# Mutating an antibody Fv against a Ketobacter DUF4143 domain-containing protein

Target sequence: MDQYEVGYVLETDSGFIAMETKLSATVRKSDFRGIERFARHVEQHFHSGILFYDGDHVLPFGEKLWAVPIACMWSGQ

Starting Fv: VH: QVQLQESGPGLVAPSQSLSITCTVSGFSLTSYYVNWVRQPPGKGLEWLGMIHSDGRTSYNSALKSRLSISKDNSKSQVFLKMNSLHTDDTARYYCARLTTRFRSYWGQGTTLTVSS VL: DIVLTQSPASLSASVGETVTITCRASGNIDESLAWYQQKQGKSPQLLVYYADDLEDGVPSRFSGSGSGTQYSLKINSLQPDDFGSYYCQHYDLQSYTFGGGTKLEIK

Here is the predicted structure of the unmutated complex.
């Protein structure tokens, strides 16, 4: 059924936030395949997807998807 | 459920302008991008442009000088305008949520004929 | 801008045959490629995304493959409902590009 899994999912009042981690400073569109498969499964209940990576900048990856420095995950808690 | 519906003039004379409206339901224009695609009779699909959830636009570089895409989030409407029409602009015009990344949804399209 | 070149432009085949349609990109597209089917008079329908992921409800006789600049759609054991036009499509976060299309006709 689903060959791509996300690391974890946060359920909020506004929908699901899907999250993954990548221990690399390089991010590609294909790094979001698991998040995107989850988003297709939950349809209108999907809010956003975040790939935490070993870089310095928040990078947009199109519609509802973001690459975010991994330090922000831990400091933003 | 997600739906998109195009509404346009049908027939327009050369050198005039086209205005087509896409009315959407089942999603918010502040959350998703909307694209315009056309298909001349018997020919392939051609992407025209898109409007982002935040209102930024991107256009097919070959047509950019003649295209304008805008939206009204509160009315759930996206607008396509094209200036200086030519008979080669005769096509079925679609609005769509396109992606290789999420589910895609297409309107049924509206036919534009450019003829004198 | 990326250009997608589909081949063949048209193809005749019989029910039960297996066919392959190709799409070549002018540069590396990192598997960000989709395949659409369009039947006469209908809107396009997504078949495959990310080069080889089937959209829900698409029969398993359809399969996508490829990497880099070379991609293929394979249709095993053609059914009458499979005849129509097929398009590859690429998205680079700023624009979409469609291939020129392949018309699949009954022989």

The target, a DUF4143 domain-containing protein from an unclassified Ketobacter, presented a site with two parts. A helical stretch carried the basic Lys29, Arg33, Arg37 and Arg40 around an acidic Glu36. Neighbouring strands and loops supplied the hydrophobic Phe46, Phe61 and Leu65, along with Gly62, Glu43, Glu63 and Lys64.

All structures and binding outcomes here came from computational prediction, not measurement. Binder residues are marked VH or VL and numbered sequentially along each chain, and unmarked residues belong to the target. Each step was built on the best design so far, called the working design.

## Step 1: VL Glu55→Tyr

VL Glu55, in CDR-L2, formed a salt bridge with Arg40. The tyrosine variant was predicted to bind less tightly than the working design. Its placement on the target was uncertain, but removing the negative charge opposite an arginine was a likely cause.

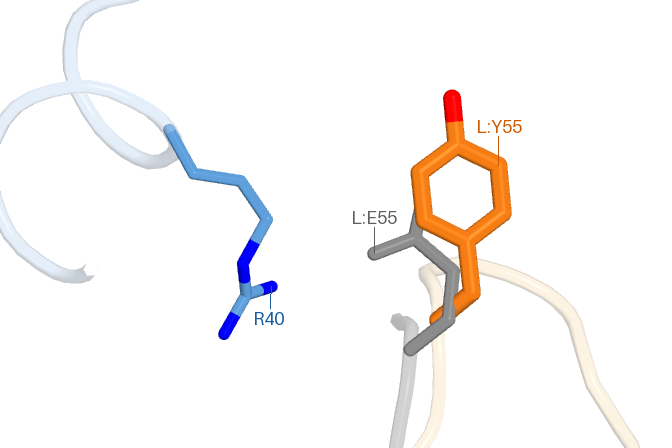
VL Glu55→Tyr beside Arg40, with the old side chain gray, the new one orange and target residues blue. Throughout, dashed lines are the polar contacts of just the one model drawn; a bond that most other predictions lack is treated as absent in the text.

## Step 2: VH Tyr32→Phe + VL Tyr49→Phe

VH Tyr32 in CDR-H1 rested against Lys64, and the framework residue VL Tyr49 against Arg40. Predicted recognition was poorer than in the working design, and no reliable complex emerged. Both rings lost their hydroxyls, which may suit these charged surroundings, though either mutation could have been responsible.

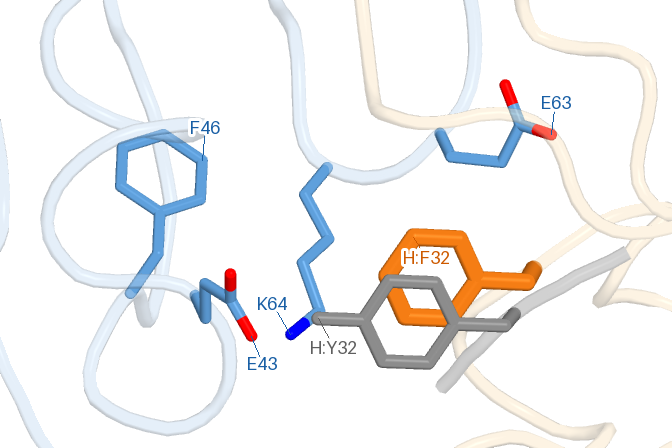
VH Tyr32→Phe with target Glu43, Phe46, Glu63 and Lys64.

## Step 3: VH Thr100→Ser

VH Thr100, in CDR-H3, only grazed Arg40. Against the working design, serine left predicted binding about unchanged, and threonine stayed. Serine brushed Glu36 instead, suggesting that the missing methyl group had contributed little.

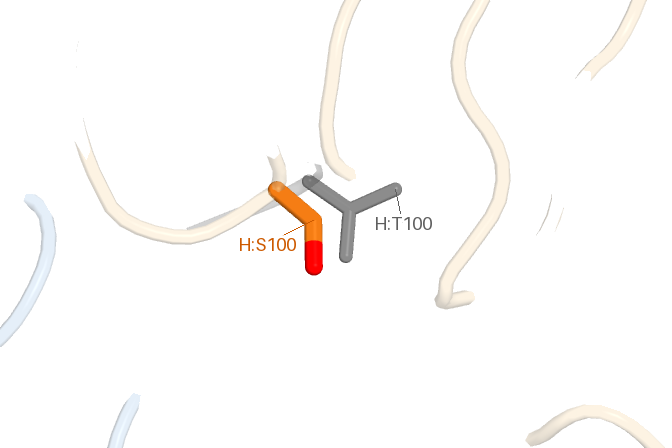
VH Thr100→Ser, with no target residue near enough to draw.

## Step 4: VL Glu55→Gln

This mutation gave Arg40's salt-bridge partner a neutral amide of similar shape. The variant was expected to bind less tightly, and its binding geometry was unresolved. With tyrosine also faring worse, the charge itself seemed to matter.

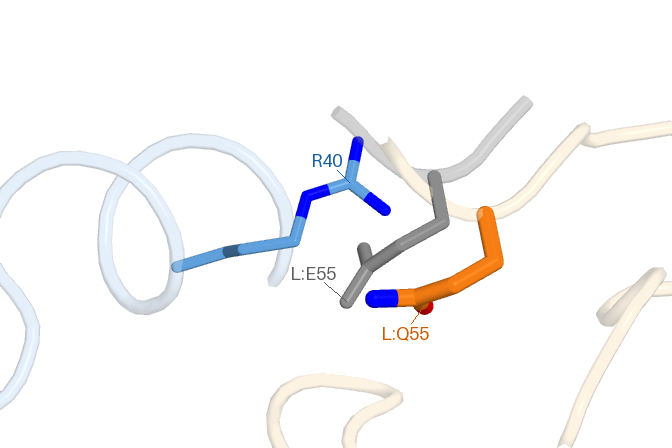
VL Glu55→Gln beside target Arg40.

## Step 5: VH Tyr33→Asn + VH Arg101→Asn

VH Tyr33 in CDR-H1 lay against Gly62 and Glu63, hydrogen bonding to the latter through its backbone. VH Arg101 in CDR-H3 paired with Glu36, touched Leu65 and hydrogen bonded to the Phe61 backbone. Modelled recognition roughly equalled that of the working design, which was kept.

VH Asn33 retained the Glu63 contacts, while VH Asn101 held only Leu65. VH Tyr32 also left Lys64, and VL Leu93 left Lys29. The contacts did not explain why these losses cost so little.

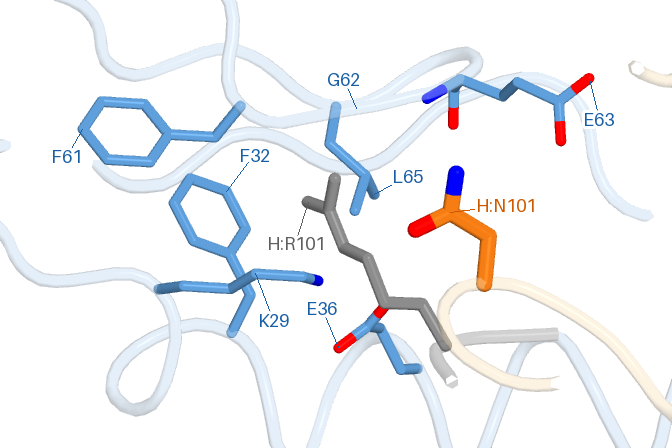
VH Arg101→Asn with target Lys29, Phe32, Glu36, Phe61, Glu63 and Leu65.

## Step 6: VL Ser32→Asp

VL Ser32, in CDR-L1, made only glancing contact with Lys29. Aspartate was predicted to make a better binder, and this variant became the working design.

VL Asp32 formed a salt bridge with Lys29, and the VL Tyr91 backbone gained a hydrogen bond to the same lysine, while VH Arg101 came off Leu65. Giving a nearby positive charge an acidic partner probably accounted for the gain.

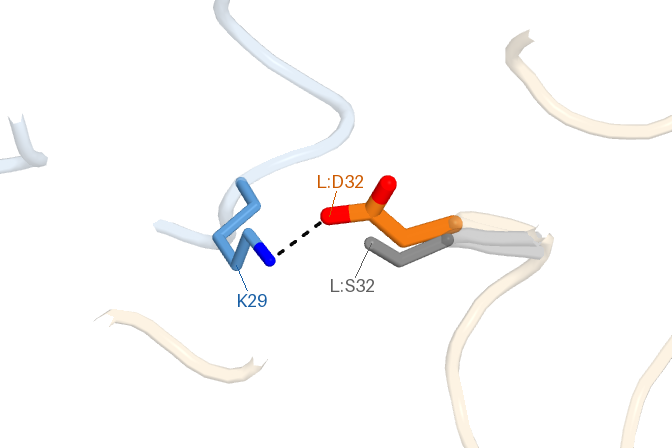
VL Ser32→Asp beside target Lys29.

## Step 7: VL Leu93→Phe

VL Leu93, in CDR-L3, sat against Lys29 and Phe61. The phenylalanine variant was predicted to bind less tightly than the working design. The ring kept both neighbours and also reached Gly62, so the contacts offered no explanation for the drop.

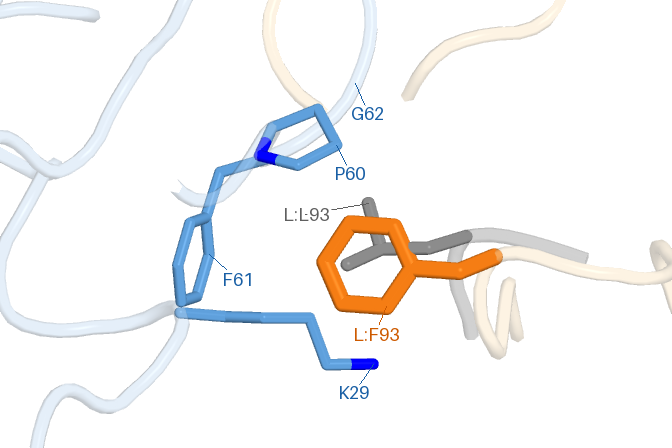
VL Leu93→Phe with target Lys29, Pro60, Phe61 and Gly62.

## Step 8: VH Ser31→Asp + VL Leu93→Phe

VH Ser31 in CDR-H1 skimmed Glu63 and Lys64, while VL Leu93 contacted Lys29 and Phe61. Computed recognition was poorer than in the working design. VL Phe93 again added Gly62, and VH Asp31 settled against Lys64 without a salt bridge. Nearby Glu63 may have made this a less welcoming spot for an acid, but the aspartate was never tested alone.

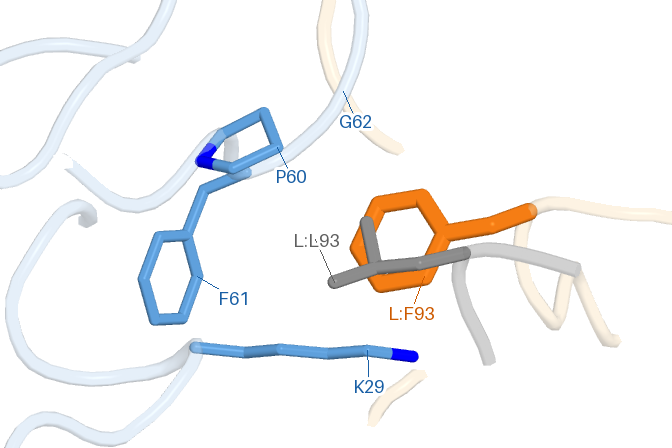
VL Leu93→Phe near target Lys29, Pro60, Phe61 and Gly62.

## Step 9: VL Leu93→Phe + VL Tyr96→Phe

Within CDR-L3, VL Leu93 touched Lys29 and Phe61, whereas VL Tyr96 had no lasting target contact. Against the working design, the pair gave a poorer predicted binder. VL Phe93 reached Gly62 as before, VL Phe96 stayed clear of the target, and VH Phe102 lost Leu65. That loss may have contributed, although VL Leu93→Phe had fared worse by itself too.

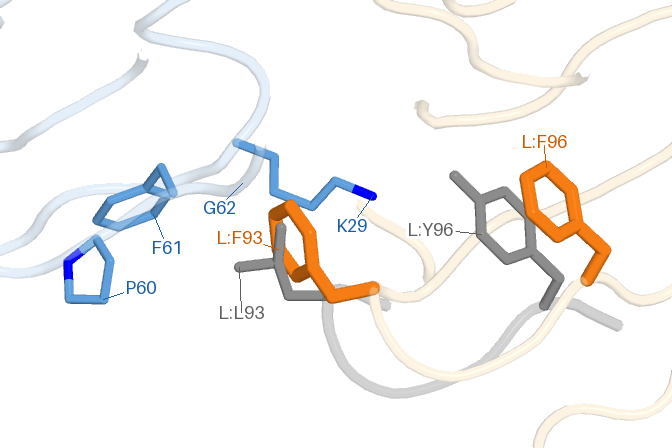
VL Leu93→Phe + VL Tyr96→Phe with target Lys29, Pro60, Phe61 and Gly62.

## Step 10: VL Tyr91→Leu

VL Tyr91, in CDR-L3, hydrogen bonded to Lys29 through its backbone. The leucine variant was modelled as binding less tightly. It lost that bond and scarcely reached the lysine. Since leucine has the same backbone, the tyrosine side chain may have helped position the loop.

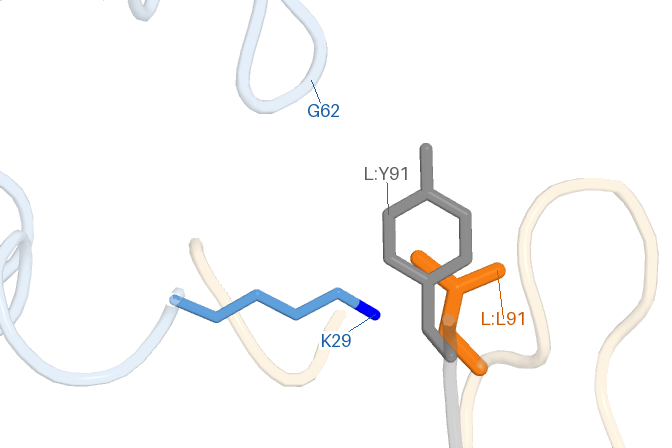
VL Tyr91→Leu with target Lys29 and Gly62.

## Step 11: VH Tyr32→Met + VL Tyr91→Phe

VH Tyr32 leaned on Lys64, and VL Tyr91 made its backbone bond to Lys29. Predicted recognition fell below that of the working design.

VH Met32 made no persistent contact, and VL Phe91 only brushed Lys29. VH Ser53 gained hydrogen bonding to Glu63, but VH Tyr33 lost its bond there and VH Phe102 left Leu65. Looser contact with both lysines was a plausible cause, with neither mutation isolated.

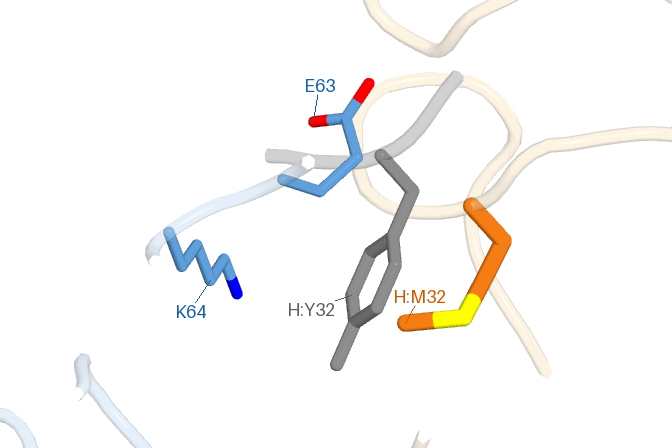
VH Tyr32→Met with target Glu63 and Lys64.

## Step 12: VL Tyr50→Leu

VL Tyr50, in CDR-L2, lay along Ser30, Arg33 and Glu36 and hydrogen bonded to the Lys29 backbone. Leucine was predicted to leave a far poorer binder, with no trustworthy placement on the target. It offers neither a broad ring to cover the helix nor a hydroxyl to bond with it, and both losses could have mattered.

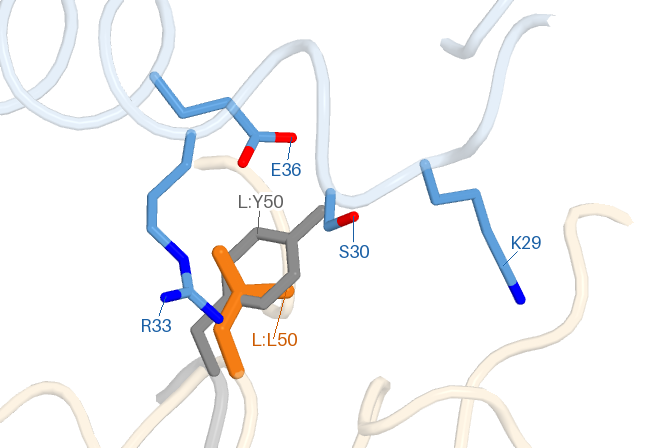
VL Tyr50→Leu with target Lys29, Ser30, Arg33 and Glu36.

## Step 13: VH Tyr33→Gly + VL Tyr50→Arg

VH Tyr33 covered Gly62 and Glu63, while VL Tyr50 covered the helix from Lys29 to Glu36. This variant was expected to bind far less tightly, and its complex could not be modelled with confidence. Glycine removed a side chain entirely, and arginine put positive charge near Lys29 and Arg33. Either could have hurt, though step 12 suggested that losing VL Tyr50 might suffice.

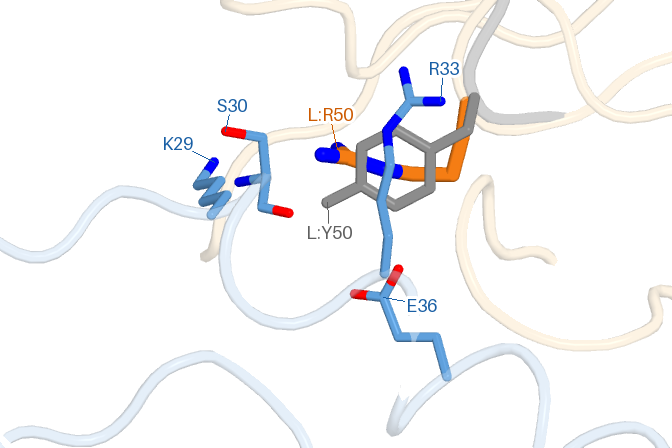
VL Tyr50→Arg with target Lys29, Ser30, Arg33 and Glu36.

## Step 14: VH Tyr33→Gln

Here VH Tyr33, with its Gly62 packing and backbone bond to Glu63, was changed alone. Modelled recognition was poorer than in the working design.

VH Gln33 kept only packing against Glu63. Hydrogen bonds from VH Ser53 to Glu63 and VH Tyr105 to Glu43, plus VH Arg103 contact with Arg40, did not compensate. The lost backbone bond may have mattered, since asparagine had preserved it in the roughly neutral step 5.

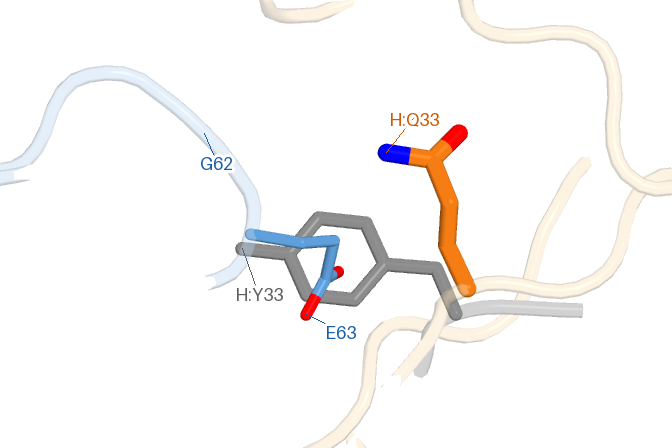
VH Tyr33→Gln with target Gly62 and Glu63.

## Step 15: VH Tyr33→Asn + VL Leu93→Ser

VH Tyr33 touched Gly62 and Glu63, and VL Leu93 touched Lys29 and Phe61. Against the working design, the pair gave a far poorer predicted binder, whose position on the target was uncertain. VH Asn33 had been tolerated in a different combination, so suspicion fell on the small, polar serine opposite Phe61, or on shrinking both side chains together.

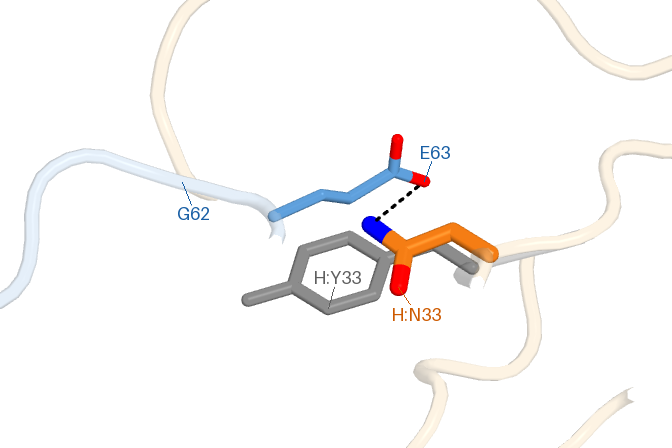
VH Tyr33→Asn with target Gly62 and Glu63.

## Step 16: VL Asp53→Glu

VL Asp53, in CDR-L2, formed salt bridges with Arg33 and Arg37. The glutamate variant was predicted to bind about as tightly as the working design and was not adopted.

The longer acid kept only Arg37. VL Asp52 also lost Arg33, and VH Arg103 lost its bond to the Arg40 backbone. Meanwhile, VH Arg101 regained Leu65 and VL Tyr91 traded its Lys29 bond for packing. Preserving the charge perhaps mattered more than the exact pairings.

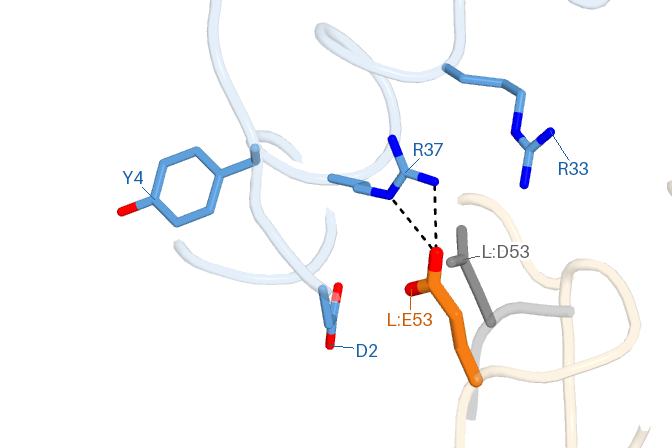
VL Asp53→Glu with target Asp2, Tyr4, Arg33 and Arg37.

## Step 17: VH Leu98→Ala + VL Leu93→Phe

VH Leu98, in CDR-H3, had no sustained target contact, and VL Leu93 rested on Lys29 and Phe61. Predicted recognition was greatly improved over the working design, and both mutations were carried forward.

VH Ala98 remained off the target, while VL Phe93 again added Gly62. VH Tyr32 gained packing on Glu63, the VH Arg101 backbone bonded to Arg40, and VL Tyr91 switched from bonding to packing against Lys29. Because phenylalanine alone had fared worse, the alanine evidently mattered, perhaps by letting CDR-H3 settle differently. Alanine was never tried alone, so whether it needed the phenylalanine remained open.

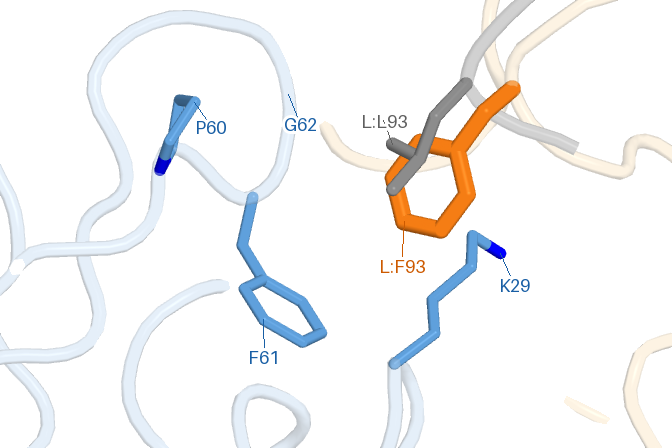
VL Leu93→Phe alongside target Lys29, Pro60, Phe61 and Gly62.

## The resulting design

Final Fv: VH: QVQLQESGPGLVAPSQSLSITCTVSGFSLTSYYVNWVRQPPGKGLEWLGMIHSDGRTSYNSALKSRLSISKDNSKSQVFLKMNSLHTDDTARYYCARATTRFRSYWGQGTTLTVSS VL: DIVLTQSPASLSASVGETVTITCRASGNIDEDLAWYQQKQGKSPQLLVYYADDLEDGVPSRFSGSGSGTQYSLKINSLQPDDFGSYYCQHYDFQSYTFGGGTKLEIK

The best design combined VL Ser32→Asp + VH Leu98→Ala + VL Leu93→Phe. It was predicted to bind far better than the starting Fv, with moderate confidence in the modelled interface.

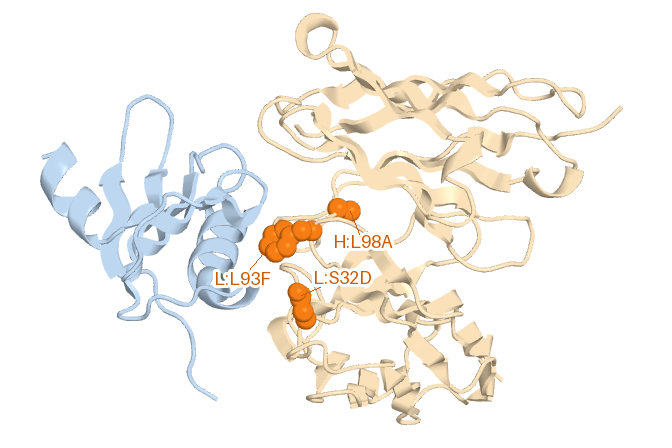
The final complex, with the target pale blue, the binder pale orange and side chains differing from the start as orange spheres.

## What this target wants from a binder

The predictions favored acids opposite the basic helix: VL Asp32 at Lys29, VL Glu55 at Arg40, and VL Asp52 and VL Asp53 near Arg33, with glutamate tolerated at VL 53. They also favored tyrosine at VL 50 along that helix and at VL 91 beside Lys29.

Across the rest of the site, they favored keeping VH Tyr32 and VH Tyr33 against Gly62, Glu63 and Lys64, and a sizeable hydrophobic residue at VL 93 facing Phe61. Phenylalanine there came out ahead only alongside the small VH Ala98. In the final model, VH Phe102 covered Ala39, Phe46 and Leu65, and VH Arg103 paired with Glu43, though neither was mutated. VH Arg101 paired with Glu36 but appeared more replaceable.

The clearest things to avoid, by these predictions, were replacing VL Tyr50, neutralizing VL Glu55, and shrinking VH Tyr33 and VL Leu93 together.